The binder covers a surface of ammonia monooxygenase made mostly of β-strands, where hydrophobic side chains lie among charged ones, with loops around the border.

Target: MPKLHPTALGSLLFECPCGDLHVIYPAGCAAQHPARWQWNGSLEAPTFSPSLRVAYALPGGTEHVCHSFITDGRIQFCADSTHPLAGQTVDIPEWEG

Starting minibinder: QYTLSNDDSPAAQEALRAALSNPDVQEFLRDYPDARIRYKESLGGKRRSIWFRADEAIIIYEELDGELLRIYRFGPPVDSELDPYPLRTESHV

Co-folded model of the target and the binder:
């Protein structure tokens, strides 16, 4: 029952409880991205270090931020997240695609 | 004829119609005509997405407040982000 889906270049997809698809780049993957994470190698109960911060501008200029720690398949949203789950820890859903 | 696997609501049908009108989604469906289609929402329905999933590929059409926010495409030939509002993904201590 995996929570992560690997791409052909070794990046890892998951369905974030915030509502977005997120991509994370483990150390050693072939994807072109400047950041890397240490990964425990588990698709079913992932742990990454350090935190993951995904940010983008919304229409109108407001910034969306999803900032989290991922440990043993659970995601802990930091308080600086701009979505309603900020400050909460929940399970990452199984990847269903 | 395309149908959602997980939701029948008017909001889901509206989002599906928008996604099916998009040229990048149309191109994906020419490559993967049997893609499974799922609807997802968050932020009280303000964020809506349609996920088109094949065995080796996915495209996701995402709206915020009825406006296109972003399109992701993963799998062959390349992973790409096709949107007017590019993401930043950062490792942060």
């Amino acid at each position: 029952m995996p929570k992560l889906h690997p791409t052909a270049l070794g990046s890892l997809l998951f369905e974030c409880p915030c509502g977005d698809l997120h991509v994370i780049y483990p150390a050693g993957c072939a994807a072109q991205h400047p950041a890397r994470w240490q990964w425990n190698g588990s698709l079913e109960a992932p742990t990454f270090s350090p935190s993951l911060r995904v940010a983008y501008a919304l229409p109108g200029g407001t910034e969306h931020v999803c900032h989290s720690f991922i440990t043993d398949g659970r995601i802990q949203f930091c308080a600086d997240s701009t979505h309603p789950l900020a400050g909460q820890t929940v399970d990452i859903p199984e990847w269903e695609g | 004829q395309y149908t959602l696997s997980n939701d029948d609501s008017p909001a889901a049908q509206e989002a599906l119609r928008a996604a099916l009108s998009n040229p990048d989604v149309q191109e994906f469906l020419r490559d993967y005509p049997d893609a499974r289609i799922r609807y997802k929402e968050s932020l009280g329905g303000k964020r809506r997405s349609i996920w088109f999933r094949a065995d080796e590929a996915i495209i996701i059409y995402e709206e915020l407040d009825g406006e296109l926010l972003r399109i992701y495409r993963f799998g062959p030939p390349v992973d790409s982000e096709l949107d007017p509002y590019p993401l930043r993904t950062e490792s942060h201590v």

All structures are computed, and the effect of each replacement is inferred from those models rather than measured. Each mutant is made from, and compared with, the working design, meaning the best binder so far. Replacements are carried forward only where stated.

## Mutant 1

Binder Arg88 forms a backbone hydrogen bond with target Ala55. What does R88L do?

Prediction: The replacement is harmless. Leucine keeps the bond, probably because backbone pairing depends little on this side chain.

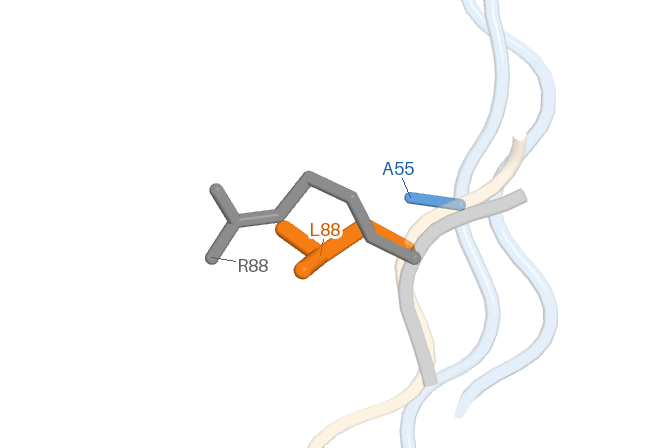
R88L beside target Ala55, with the old side chain gray, the new one orange and the target blue. Each close-up shows one of several predicted models, with close polar atoms joined by dashes; a bond that most other predictions lack is treated as absent in the text.

## Mutant 2

Binder Lys40 forms a salt bridge with target Glu15, and binder Ser91 rests against target Trp37 and Pro50. How do K40H and S91Y fare together?

Prediction: The pair is harmless. Tyr91 adds contact with target Ala35. His40 loses the bridge, but binder Arg53 picks up Glu15, which may compensate.

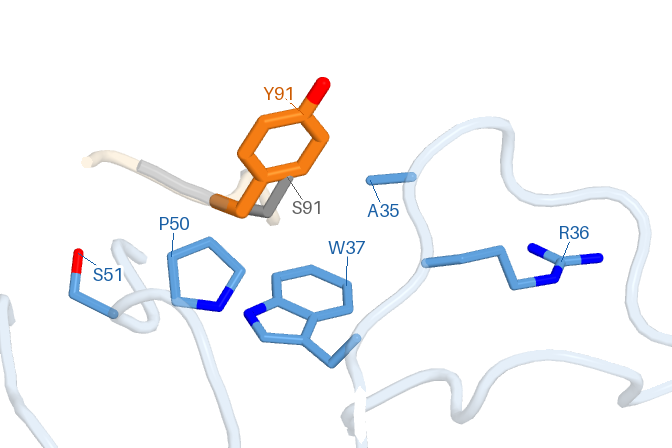
S91Y with target Ala35, Trp37 and Pro50.

## Mutant 3

What if K40S alone replaces the lysine that pairs with target Glu15?

Prediction: This too is harmless. Ser40 hydrogen-bonds to the backbone of target Gly19 and binder Arg53 again pairs with Glu15, so the lysine appears dispensable.

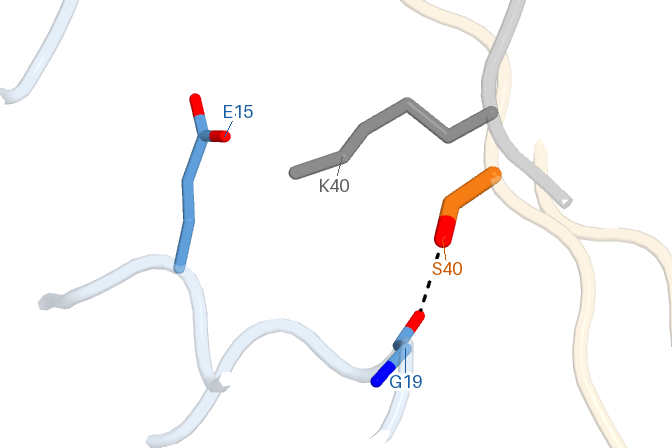
K40S near target Glu15 and Gly19.

## Mutant 4

Binder Arg53 lies against target Trp95 and Gly97 and bonds to the Glu96 backbone. What follows from R53T?

Prediction: The effect is neutral. Threonine retains only the Gly97 contact, a loss perhaps offset by new bonds from binder Arg70 to target Asp20 and Tyr56.

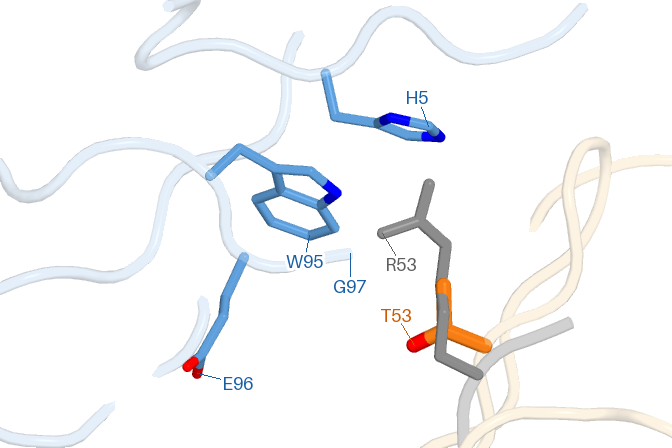
R53T beside target Trp95, Glu96 and Gly97.

## Mutant 5

On the binder, Asn6 and Ala54 make no lasting contact, Arg53 meets the target's tail, and His92 touches target Ser51, Arg53 and His67. What about N6D, R53K, A54S and H92E?

Prediction: Together they are harmless. Lys53 still reaches target Trp95 and Glu96. Glu92 keeps the backbone bonds to Ser51 and trades His67 for a salt bridge with target Arg53, apparently an even exchange.

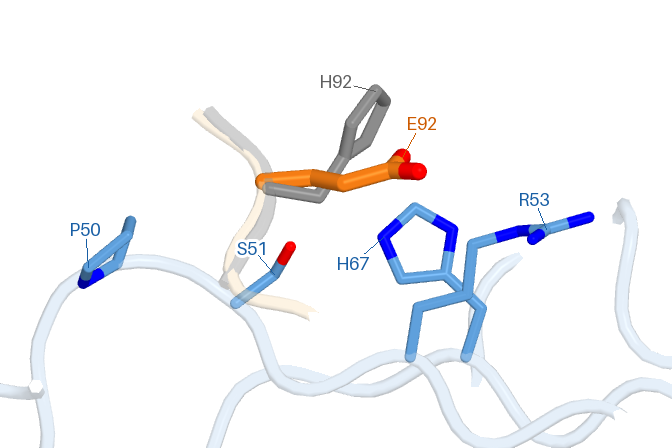
H92E among target Ser51, Arg53 and His67.

## Mutant 6

Binder Arg70 only grazes target Tyr56. How does R70E fare?

Prediction: It is harmful. Glu70 finds no stable partner, and the extra negative charge may be unwelcome near target Asp20.

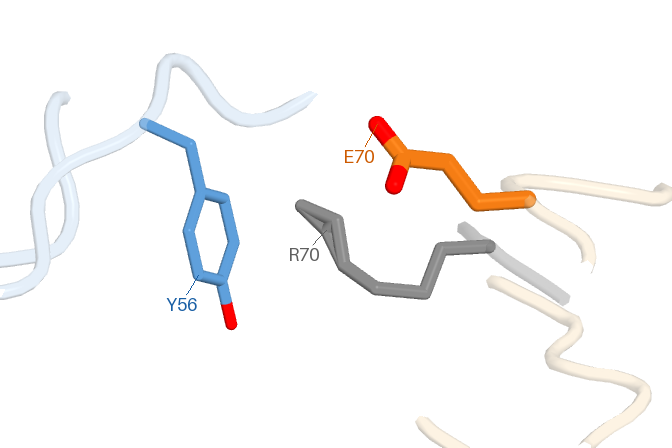
R70E near target Tyr56.

## Mutant 7

Binder Leu64 sits against target Leu58. What does L64Y do?

Prediction: The replacement is very helpful and enters the working design. Tyr64 spans target Leu58 and Pro59, suggesting that a broad ring covers this hydrophobic patch better. Binder Leu43 also gains contact with target His64 and His83, and binder Arg47 bonds to the backbone of target Cys18.

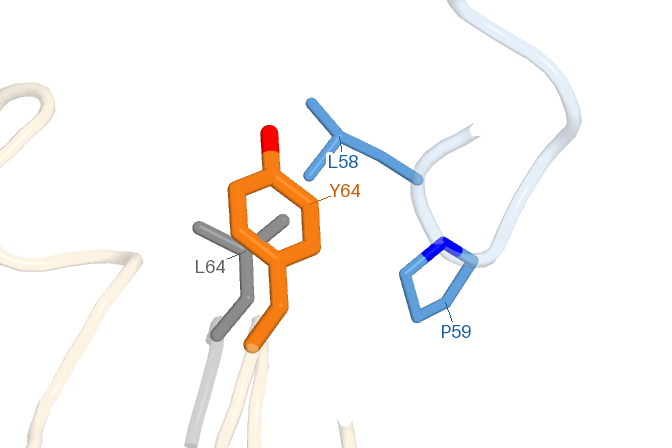
L64Y with target Leu58 and Pro59.

## Mutant 8

With binder Arg70 brushing target Tyr56, and binder Ser91 against target Trp37 and Pro50, what comes of R70V plus S91V?

Prediction: The combination is harmful. Val91 keeps the same partners, Val70 has none, and binder Tyr85 loses target Ala57, Leu58 and Pro59. Removing Arg70 may matter, given R70E, but neither replacement is tested alone.

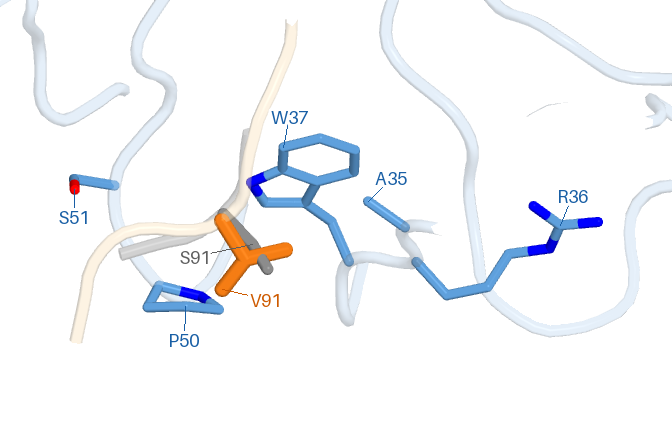
S91V beside target Trp37 and Pro50.

## Mutant 9

Binder Lys40 pairs with target Glu15, Tyr72 touches target Leu21, Thr89 bonds through its backbone to target His33, and Ser91 meets target Trp37 and Pro50. How do K40S, Y72R, T89I and S91A fare?

Prediction: The set is helpful, and all four join the working design. Ser40 and Arg72 bond to the backbones of target Gly19 and Leu21, respectively. Ile89 adds packing against target Tyr25, while Ala91 keeps serine's partners. Extra hydrophobic contact may contribute, though no single replacement can take the credit.

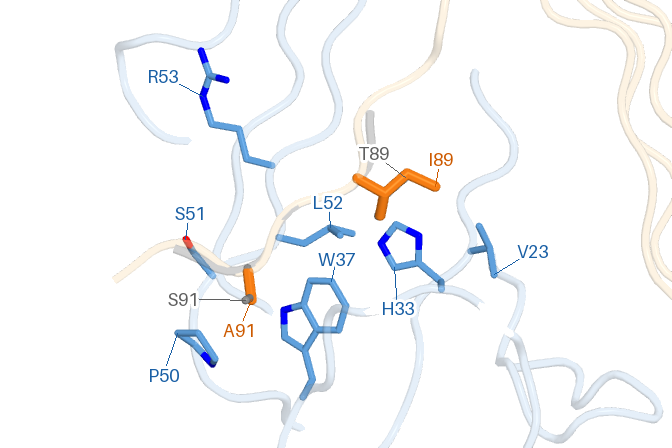
T89I and S91A among target Val23, His33, Trp37 and Pro50.

## Mutant 10

Binder Ser42 skims target Cys18 and Gly19. Binder Arg47 forms a salt bridge with target Asp20 and hydrogen bonds with Cys18, Tyr56 and His64. What do S42L and R47F do?

Prediction: They are very harmful. Leu42 settles against Cys18 and Gly19, but Phe47 hardly reaches Asp20 and Tyr56. The likely cost is arginine's polar network, which a phenyl ring cannot reproduce.

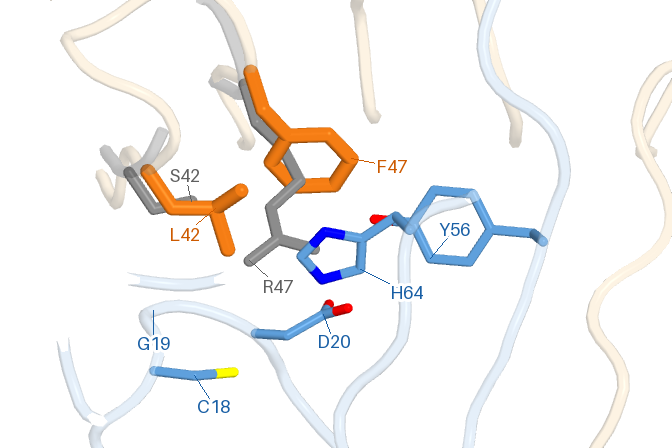
R47F and S42L with target Cys18, Gly19, Asp20, Tyr56 and His64.

## Mutant 11

Binder Ala91 lies against target Trp37 and Pro50. What happens with A91W?

Prediction: Tryptophan is harmful here. It keeps both partners and adds target Ala35, so the contacts do not explain the result. Nor does bulk alone, since tyrosine is tolerated in mutant 2.

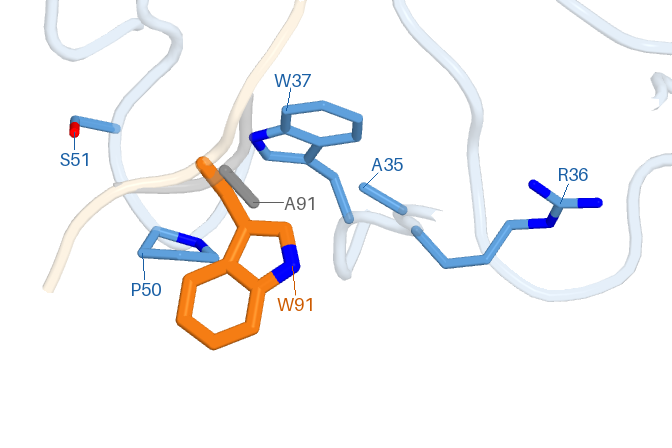
A91W near target Ala35, Trp37 and Pro50.

## Mutant 12

Binder Tyr85 covers target Ala57, Leu58 and Pro59, while binder Ile89 meets target Tyr25 and His33. What is the effect of Y85M with I89L?

Prediction: This mutant is very harmful. Leu89 touches target Val23, Tyr25, His33, Trp37 and Leu52 but loses the backbone bond to His33, and Met85 has no lasting contact. Either the lost bond or the lost ring packing could be responsible.

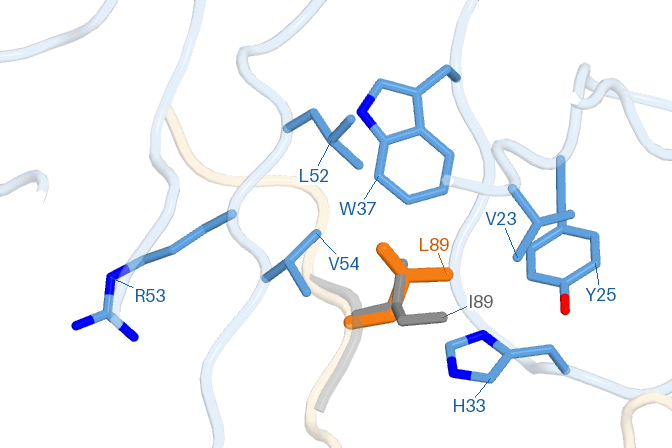
I89L among target Val23, Tyr25, His33, Trp37 and Leu52.

## Mutant 13

Binder Glu62 sits near the similarly charged target Asp20, and binder Tyr64 spans target Leu58 and Pro59. What about E62D with Y64L?

Prediction: The pair is harmful. Asp62 makes no stable contact, Leu64 touches only Pro59, and binder Arg47 loses its bonds to target Cys18 and His64. Mutant 7 points to the missing tyrosine as the probable cause.

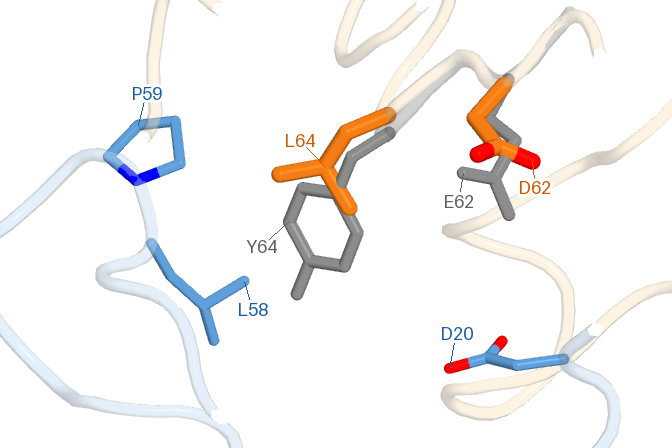
Y64L and E62D with target Asp20, Leu58 and Pro59.

## Mutant 14

How does Y85F fare where binder Tyr85 rests on target Ala57, Leu58 and Pro59?

Prediction: Dropping the hydroxyl is harmless. Phenylalanine keeps the same partners, suggesting that the ring does the work.

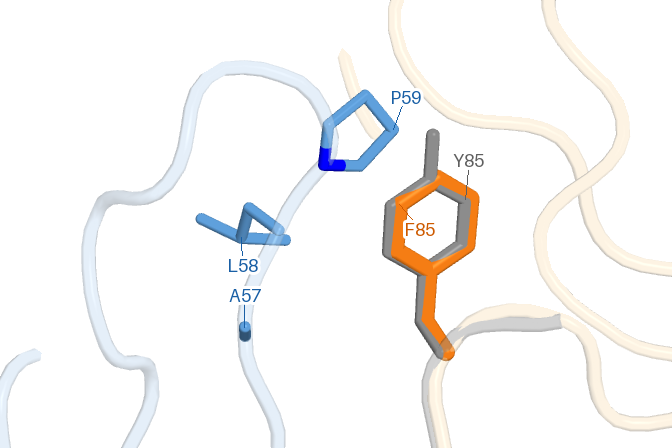
Y85F beside target Ala57, Leu58 and Pro59.

## Mutant 15

Binder Ser40 and Arg72 bond to target Gly19 and Leu21, binder Arg47 holds its network around target Asp20, and binder Trp51 covers target Glu15, Asp20 and Leu21. What follows from S40Y, R47D, W51R and R72Y?

Prediction: Collectively they are very harmful. Both tyrosines make only glancing contact, while Arg51 bonds to Gly19 and touches Leu21. Asp47 puts a negative charge beside Asp20, a plausible source of harm, although its share cannot be separated.

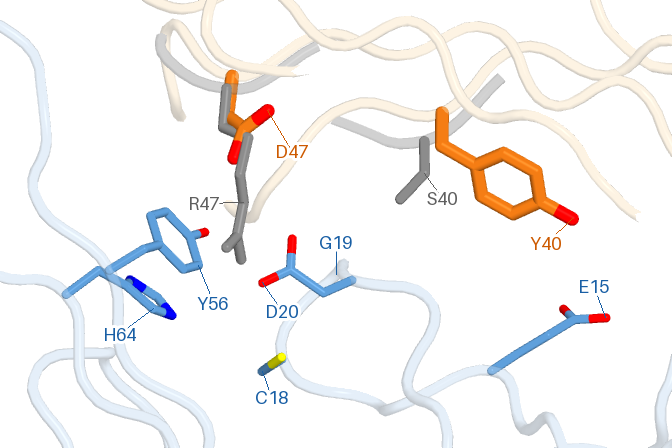
R47D and S40Y near target Glu15, Gly19, Asp20 and Tyr56.

## Mutant 16

Binder Arg53 now pairs with target Glu15 and contacts Trp95 and Glu96, while binder Ile89 meets target Tyr25 and His33. What do R53M and I89V do?

Prediction: They prove harmless. Met53 lies against target Trp95 and Gly97, and Val89 keeps only the His33 bond. Neither this salt bridge nor the Tyr25 contact seems essential.

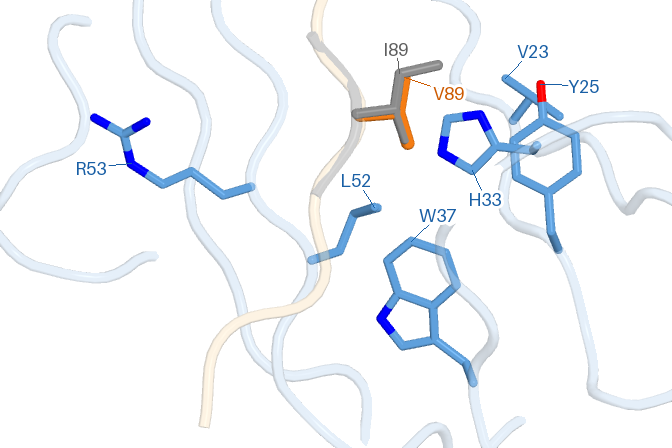
I89V with target Tyr25 and His33.

## Mutant 17

Binder Glu90 meets target Arg53 through both a backbone bond and a salt bridge. What comes of E90W?

Prediction: The replacement is harmful. Trp90 keeps the backbone bond and leans on the arginine, but packing apparently cannot substitute for the charge pair. Binder Ile89 also loses target Tyr25.

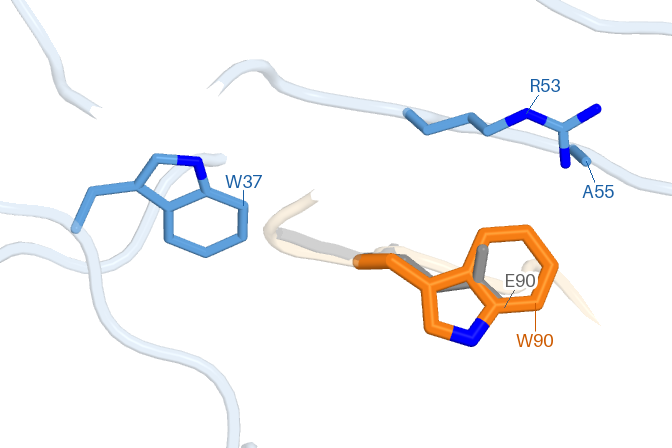
E90W beside target Trp37, Arg53 and Ala55.

## Mutant 18

Binder Arg53 contacts target Glu15, Trp95 and Glu96, and binder Ile58 touches target Leu13 and Trp95. How do R53K and I58V fare?

Prediction: The pair is helpful and joins the working design. Lys53 keeps the Glu15 bridge and bonds to the Trp95 backbone, while Val58 retains isoleucine's partners. Binder Arg36 gains a salt bridge with target Glu96, and binder Asp55 a backbone bond to target His5. The smaller side chains may let the target's ends settle closer.

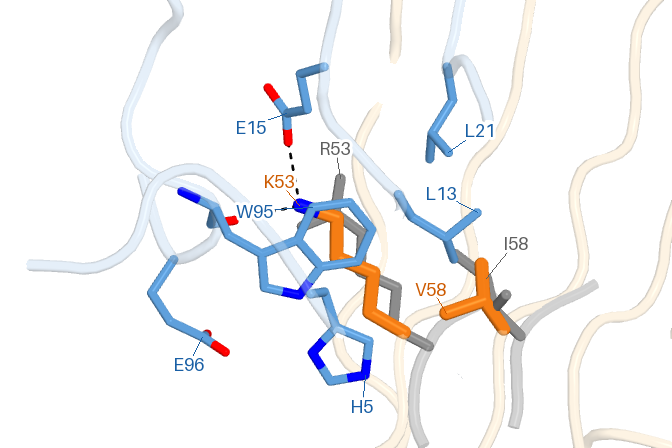
R53K and I58V among target Leu13, Glu15, Trp95 and Glu96.

## What does this target want?

The best design overall carries K40S, R53K, I58V, L64Y, Y72R, T89I and S91A, and is predicted to be far better than the start.

Final sequence: QYTLSNDDSPAAQEALRAALSNPDVQEFLRDYPDARIRYSESLGGKRRSIWFKADEAVIIYEEYDGELLRIRRFGPPVDSELDPYPLRIEAHV

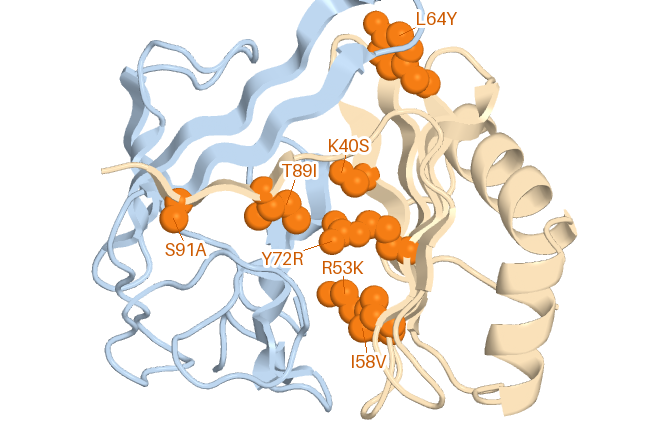
The final complex, with the target pale blue, the binder pale orange and side chains that differ from the start as orange spheres.

The predictions favor aromatic rings over target Leu58 and Pro59: tyrosine at binder position 64, and tyrosine or phenylalanine at 85. Around target Asp20 and Tyr56, they favor binder Arg47 and Arg70. Binder Trp51, Val58, Ile60 and Phe74 cover the hydrophobic surface around target Leu13, Leu21 and Val23, though none is tested alone.

Binder residues 88 to 92 pair as a strand with target Ser51 to Ala55. Here the models favor glutamate at 90 opposite target Arg53, isoleucine or valine at 89, and alanine over tryptophan at 91. Binder positions 40, 53 and 88 are more forgiving.

The changes to avoid are those that break the binder's Arg47 network, put acidic residues at 47 or 70, strip the rings from 64 or 85, or trade the salt bridge at 90 for bulk.